Substitutions in a minibinder against a MarR family regulator

The target is a MarR family DNA-binding transcriptional regulator from Alphaproteobacteria.

Target sequence: MDRQPDDTTIAAWIGLSRAQRVATASIEAQLKAAGFPPLAWYDALWELERAGGEGLRPFELERVLLFEQYNLSRLIDRLEKAGLVVRRACPNDKRGQVLAITPEGLTLRRDMWGVYGPAIEAAVGAKLDAGEAKALAGLLAKLAITSA

Starting binder sequence: SRELERRLKALRDRFIRKAQRLKDRLRKRYPGKKYRIIIFRARYRFNERLEDEVEKGLREGKSVEEVEKIFRKLYRKFRRDLIKELEEERRKEQ

Predicted starting complex, target first:
Amino acid sequence: MDRQPDDTTIAAWIGLSRAQRVATASIEAQLKAAGFPPLAWYDALWELERAGGEGLRPFELERVLLFEQYNLSRLIDRLEKAGLVVRRACPNDKRGQVLAITPEGLTLRRDMWGVYGPAIEAAVGAKLDAGEAKALAGLLAKLAITSA
Amino acid sequence: SRELERRLKALRDRFIRKAQRLKDRLRKRYPGKKYRIIIFRARYRFNERLEDEVEKGLREGKSVEEVEKIFRKLYRKFRRDLIKELEEERRKEQ
């Protein structure tokens, strides 16, 4: 089998890459205009909310984040200083830490959705009809499947 | 310069705590979701300005005293603007 992509495969890769950058920039602009922190804060808070009371170690949080973090420790520090996340000692490792969302963090995550949700709608829903959005979601799900 | 970084971060943390104490007082005086959001947004912007000024002070070699004067001005503006916004919002509830 030939390892070279055809023109259609190349176009899909370029389109995926450009669409992601454009949509993300638009969503970030709307969060900023509303006075909210960037999407990376929402991402971390949502994953810690999902983890519940057990929380996540920093390594585990890094693995589940939707957006790759250049400096995760700086993000965690900012969340902690804002009162949105706490550090706890690991039960099995006194030098380790577990991150857990606070009530204020849960509240912020919910409040940010009030801007983020409509921003997703503007970035995707306003540009595609319902049939197109459904088809795109299915195609993207195929691409997101990992063999690991 | 590690000692300067340490001192500027300690100064920043002092003002972050000052803003947190103000938040605790204001949340008692202005209960409810809309006020909570206003207070958070103001604190977020203020804390971000403190971070920016630490980074700038380190880059430009500013003294702790110079940065503290900047922080005091930023805090006064933050407090004034926040209280004004809270009072404006309260007026709308009449």
């Amino acid at each position: 089998m030939d390892r070279q992509p055809d023109d259609t495969t190349i176009a899909a890769w370029i389109g995926l890459s450009r669409a992601q950058r454009v949509a993300t920039a638009s969503i970030e602009a709307q969060l900023k205009a509303a006075g909210f922190p960037p999407l990376a804060w929402y991402d971390a808070l949502w994953e810690l909310e999902r983890a519940g009371g057990e929380g996540l170690r920093p390594f585990e949080l890094e693995r589940v984040l939707l957006f790759e973090q250049y400096n995760l420790s700086r993000l965690i520090d900012r969340l902690e200083k804002a009162g949105l996340v706490v550090r706890r000692a690991c039960p099995n490792d006194k030098r380790g830490q577990v991150l857990a969302i606070t009530p204020e963090g849960l509240t912020l995550r919910r409040d940010m959705w009030g801007v983020y949700g409509p921003a997703i709608e503007a970035a995707v829903g306003a540009k595609l009809d319902a049939g197109e959005a459904k088809a795109l979601a299915g195609l993207l799900a195929k691409l997101a499947i990992t063999s690991a | 310069s590690r000692e300067l970084e340490r001192r500027l971060k300690a100064l920043r943390d002092r003002f972050i705590r000052k803003a947190q104490r103000l938040k605790d007082r204001l949340r008692k005086r202005y209960p409810g979701k809309k006020y909570r959001i206003i207070i958070f947004r103001a604190r977020y912007r203020f804390n971000e300005r403190l971070e920016d000024e630490v980074e700038k002070g380190l880059r430009e070699g500013k003294s702790v005293e110079e940065v503290e004067k900047i922080f005091r001005k930023l805090y006064r503006k933050f407090r004034r603007d926040l209280i004004k916004e809270l009072e404006e919002e309260r007026r709308k509830e009449q």

All structures and binding effects described here are computed, not measured.

1. The first variant puts R36->N into helix 2 of the starting binder, and predicted binding is weaker. Binder R36 rests against target T107 and forms a salt bridge with target D111. Asparagine is shorter and uncharged, so it probably cannot replace that pairing, although the variant's placement on the target is too uncertain to assign its contacts. The starting design remains the current lead.

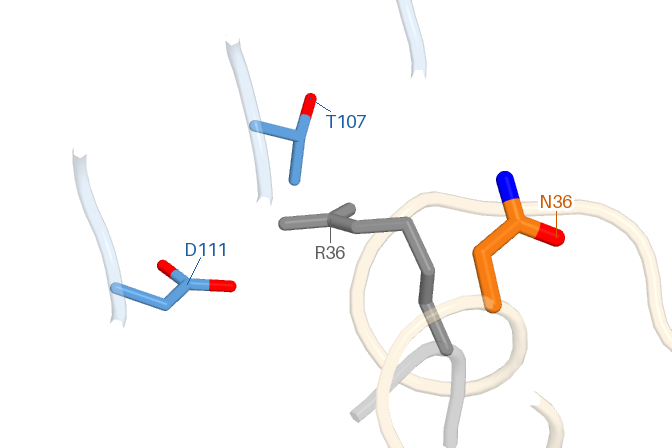
Binder substitution R36->N, with the old side chain in gray, the new one in orange, and target T107 and D111 in blue. Only one of the repeated predictions is pictured each time, with dashes for its possible hydrogen bonds; the text goes by what most predictions agree on, which may be fewer bonds.

2. With R12->E in helix 1, predicted binding is much stronger. The original arginine holds a positive charge close to target K81, which is also positive, whereas the glutamate forms a salt bridge with it. Turning a repulsion into an attraction is the likely source of the gain. Elsewhere, binder Q20 gains a hydrogen bond to the backbone of target K81, and the salt bridge to target R78 passes from binder E48 to E51. This variant becomes the current lead.

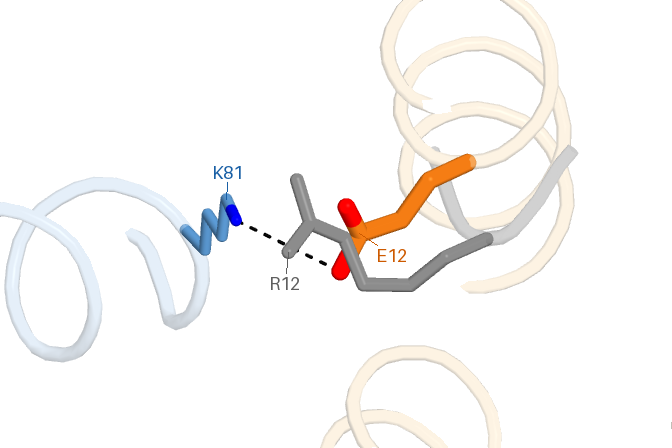
Binder substitution R12->E beside target K81.

3. Q20->M/R45->D, one substitution in each of helices 1 and 2, gives stronger predicted binding. Binder M20 gives up the glutamine's hydrogen bond and only grazes target K81 and G83. Binder R45 lightly brushes target G35, and D45 has no lasting contact. These local changes do not explain the gain. It may come from closer seating elsewhere, since binder K33, F40 and Y44 newly pack against target D111, W41 and P38, respectively. Neither substitution can be credited alone, and both go into the current lead.

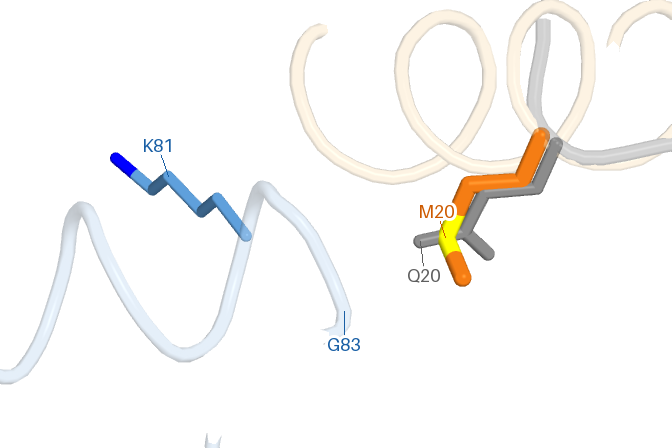
Binder substitution Q20->M with target K81 and G83.

4. The helix 2 pair Y35->F/E48->M makes predicted binding stronger. Binder position 35 has no persistent target contact with either ring. Binder E48 also lacks a steady partner in the current lead, while M48 lies against target R78. A flexible, nonpolar methionine can fit along the hydrocarbon part of an arginine, which is a plausible contribution, but its effect is not separated from that of F35. Both substitutions are carried forward.

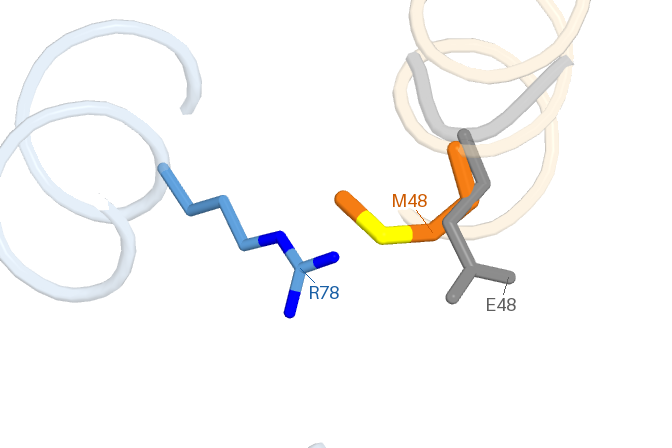
Binder substitution E48->M next to target R78.

5. For I37->P/M48->E, both in helix 2, predicted binding is much weaker. Binder I37 packs against target F36, whereas P37 only skims target A34 and G35. Restoring glutamate at binder position 48 removes the packing on target R78, and binder K33 loses contact with target D111. Proline lacks the backbone NH needed for a helical hydrogen bond, so it may also distort the helix, though the loss cannot be divided between the substitutions. The current lead is unchanged.

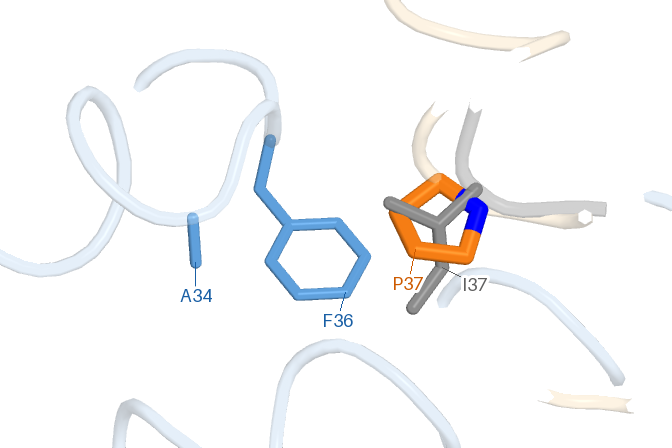
Binder substitution I37->P with target A34 and F36.

6. Y44->E in helix 2 leaves predicted binding much weaker. The binder's tyrosine covers target P37, P38 and W41, whose rings offer a good surface for an aromatic side chain. Glutamate retains only W41 of these and forms a salt bridge with target R78. Meanwhile, the bridges from binder E51 to target R78 and from binder E55 to target R74 disappear. The new charge pair apparently cannot repay the lost packing and the lost bridges. The variant is dropped.

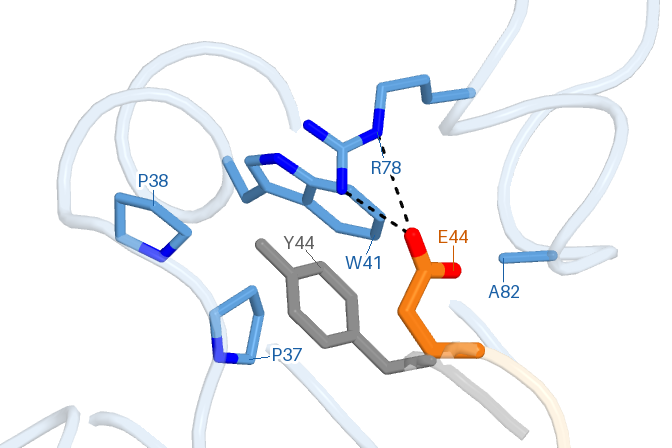
Binder substitution Y44->E among target P37, P38, W41, R78 and A82.

7. The next variant carries F35->Y/I37->L in helix 2, and its predicted binding is weaker. The restored binder Y35 still has no stable contact with the target. Binder L37 keeps the contact with target F36 and also reaches target D111, but binder K33, F40 and Y44 lose their respective contacts with target D111, W41 and P38. Leucine branches farther from the backbone than isoleucine and might shift how the helix sits, although an indirect effect of Y35 is also possible. Neither substitution is kept.

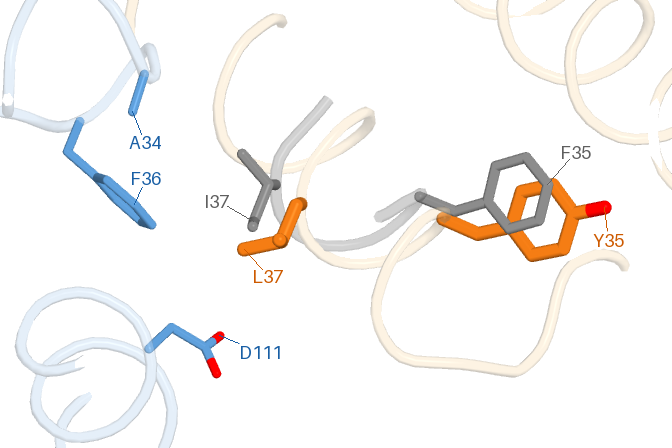
Binder substitutions F35->Y/I37->L, shown with target A34, F36 and D111.

8. Combining Y44->L/N47->M in helix 2 results in much weaker predicted binding. Binder L44 still meets target P37 and W41 but misses P38. Binder N47 makes only glancing contact with target K81 and A82, while M47 packs against both, as well as target W41 and R78. Binder F40 trades target W41 for L84. The methionine's broader contact does not rescue the variant, and this pair alone cannot show which substitution does the harm. The current lead stands.

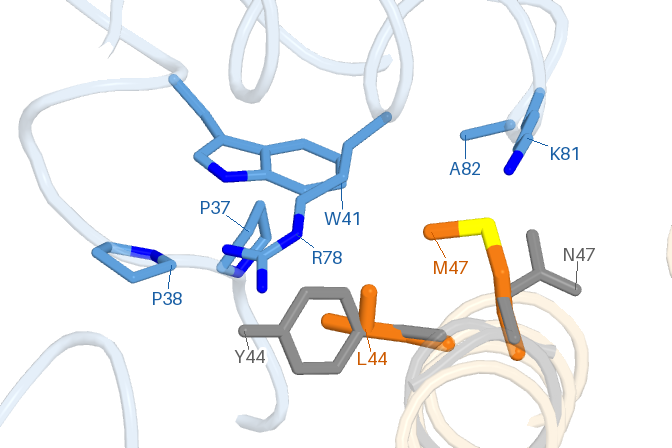
Binder substitutions Y44->L/N47->M with target P37, P38, W41, R78, K81 and A82.

9. After E51->D in helix 2, predicted binding is weaker. Binder E51 forms salt bridges with target R74 and R78. Aspartate has the same charge but is one methylene shorter, and it pairs with target R78 and K81 instead. The bridge from binder K23 to target E104 is also lost. Reach therefore seems to matter here as well as charge, and the current lead keeps E51.

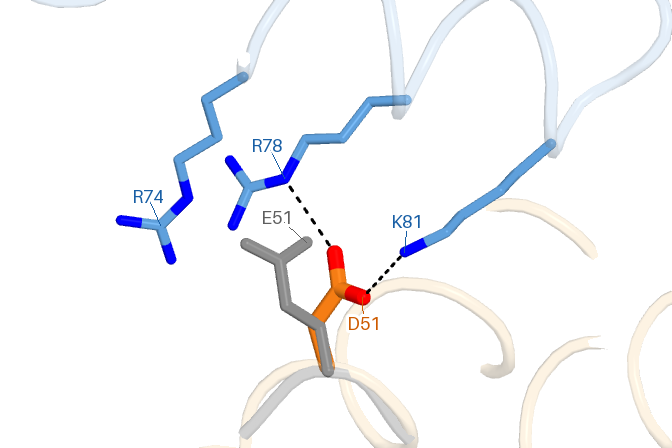
Binder substitution E51->D with target R74, R78 and K81.

10. E55->D, one turn farther along helix 2, leaves predicted binding about the same. Either acid forms a salt bridge with target R74, and in the variant binder E51 also packs against that arginine. The shorter side chain is presumably tolerated because it still reaches the same partner. The substitution is not carried forward.

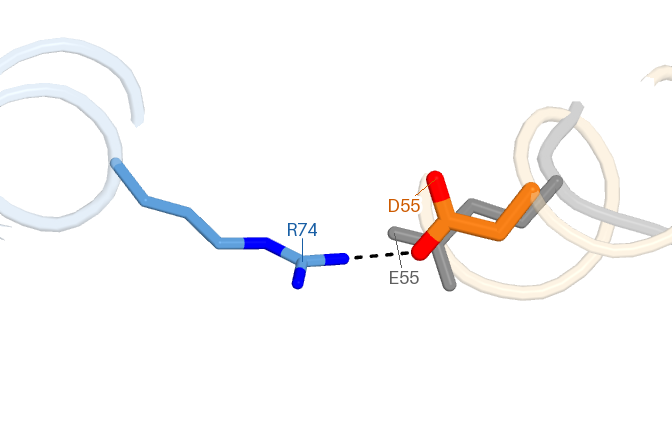
Binder substitution E55->D beside target R74.

11. With Y44->R/E55->K in helix 2, predicted binding becomes much weaker. Binder R44 lies against target P37 and W41 but lacks the tyrosine's contact with P38. At binder position 55, the salt bridge to target R74 gives way to a positive charge near target R74 and R78. Repulsion and reduced packing probably both contribute, in unknown shares. The current lead is retained.

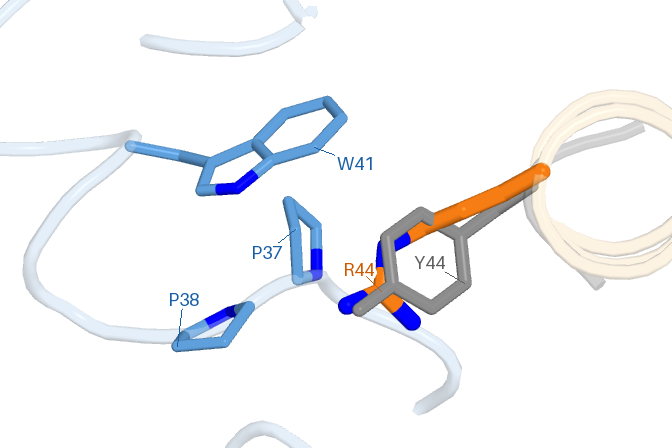
Binder substitution Y44->R with target P37, P38 and W41.

12. The helix 2 substitution D45->Y produces essentially no change in predicted binding. Binder D45 has no steady partner on the target, and Y45 only brushes target K32. The similar results for a small acid and a large aromatic suggest that this position lies at the margin of the interface. The current lead keeps D45.

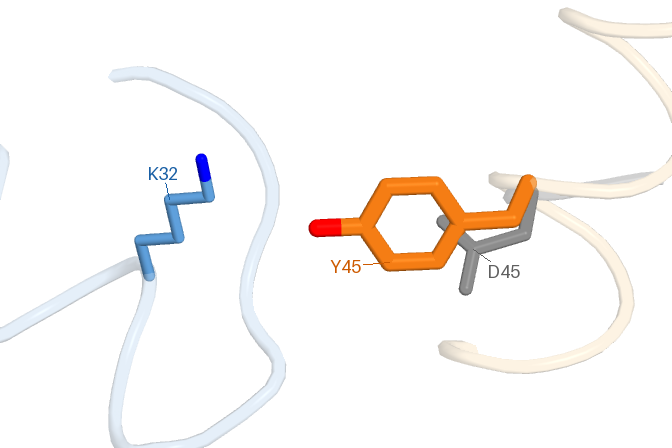
Binder substitution D45->Y near target K32.

13. I37->F/F40->W enlarges two side chains on helix 2, and predicted binding is much weaker. Binder F37 keeps the contact with target F36 and adds G35. Binder F40 sits against target P37, W41 and L108, whereas W40 keeps P37 and L108 but exchanges W41 for F36. Binder K33 also comes away from target D111, and binder Y44 from target P38. The added bulk may prevent the helix from settling closely, though either substitution could be responsible. Both are discarded.

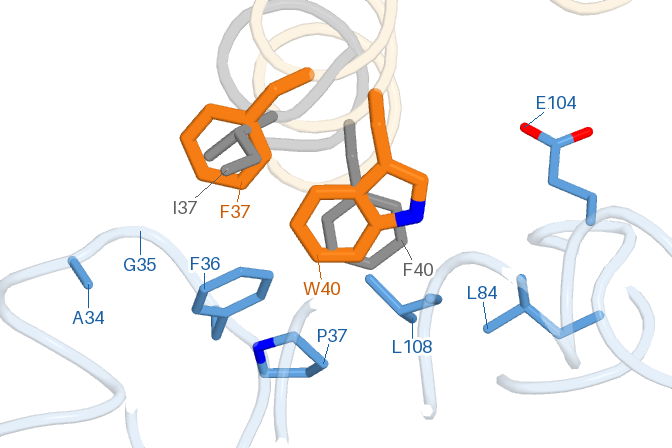
Binder substitutions I37->F/F40->W with target residues including G35, F36, P37 and L108.

14. Y44->L on its own gives weaker predicted binding. As in variant 8, the leucine touches target P37 and W41 but not P38, and binder F40 moves from target W41 to L84. Binder N47 gains a hydrogen bond to the backbone of target K81, while binder K23 loses its bridge to target E104. Nonpolar character alone appears insufficient to replace the broad tyrosine ring. The drop is smaller than in variant 8, suggesting that N47->M adds a penalty, at least alongside L44. The current lead retains Y44.

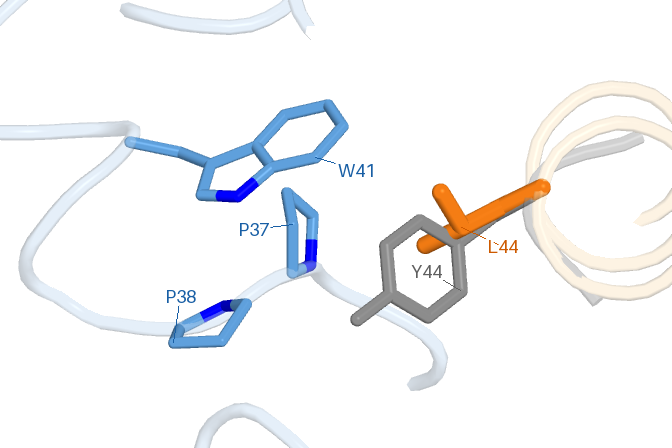
Binder substitution Y44->L with target P37, P38 and W41.

15. For I16->Q in helix 1, predicted binding is much weaker. Both side chains pack against target K81, but the variant loses the hydrogen bond from binder R43 to the backbone of target A82. Nonpolar isoleucine may suit the lysine's hydrocarbon stem better than a polar amide does, although the contacts only partly explain so large a loss. I16 stays in the current lead.

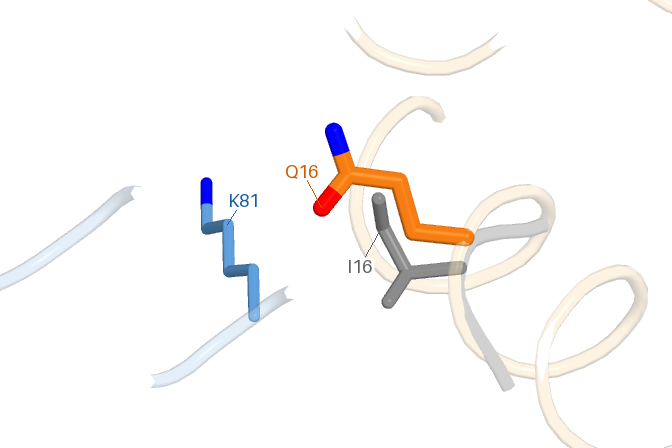
Binder substitution I16->Q beside target K81.

16. E51->P/E55->K in helix 2 makes predicted binding much weaker. In the current lead, binder E51 pairs with target R74 and R78, and binder E55 with target R74. The variant cannot be placed reliably on the target, so its contacts are unknown. Removing both acids, adding a positive charge and putting proline in a helix are all plausible causes. The variant is not adopted.

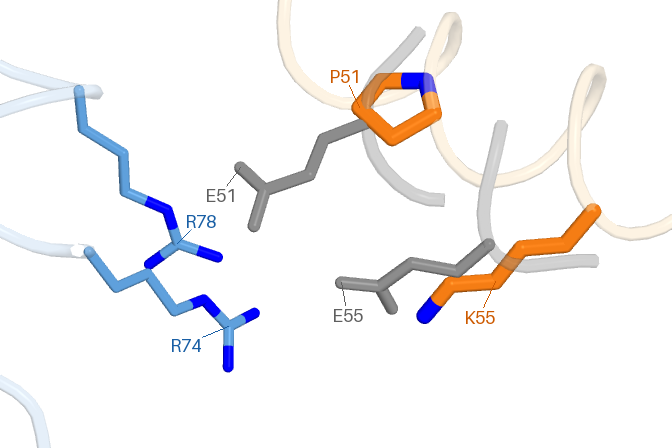
Binder substitutions E51->P/E55->K with target R74 and R78.

The best design overall is variant 4, which carries R12->E/Q20->M/Y35->F/R45->D/E48->M. Its predicted binding is much stronger than that of the starting binder, and its interface is modelled with confidence.

Final binder sequence: SRELERRLKALEDRFIRKAMRLKDRLRKRYPGKKFRIIIFRARYDFNMRLEDEVEKGLREGKSVEEVEKIFRKLYRKFRRDLIKELEEERRKEQ

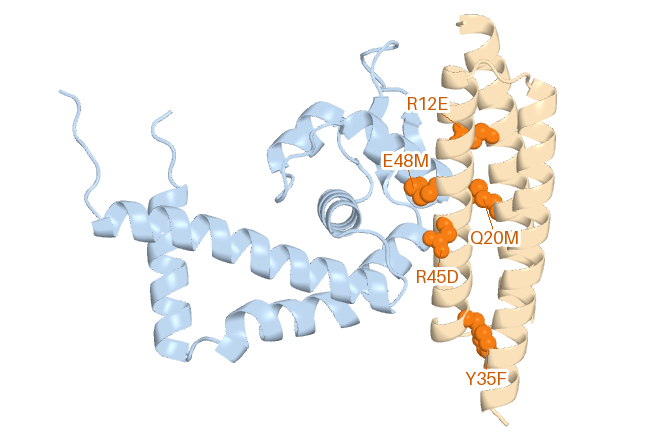
The whole final complex, with the target in pale blue, the binder in pale orange and the side chains that differ from the start as orange spheres.

The predictions favor a binder that presents acids to target R74, R78 and K81. Glutamate at binder position 12 gives the clearest single gain, position 51 prefers glutamate to aspartate, and position 55 accepts either. Nonpolar side chains lie along the same basic patch: binder I16 on target K81 and, with support only from paired substitutions, binder M48 on target R78. The target's acidic residues call for the opposite charge, with binder R36 favored at target D111 and binder K23, never itself varied, pairing with target E104.

On the nonpolar surface formed by target F36, P37, P38, W41 and L108, the predictions favor tyrosine at binder position 44, together with I37 and F40, though the evidence for those two comes from combined substitutions. Binder position 45 appears tolerant. The computed results argue against positive charges facing the basic patch, a polar replacement for binder I16, and giving up the ring of binder Y44. Less directly, they also disfavor proline in helix 2, larger rings at binder positions 37 and 40 together, and methionine at binder position 47.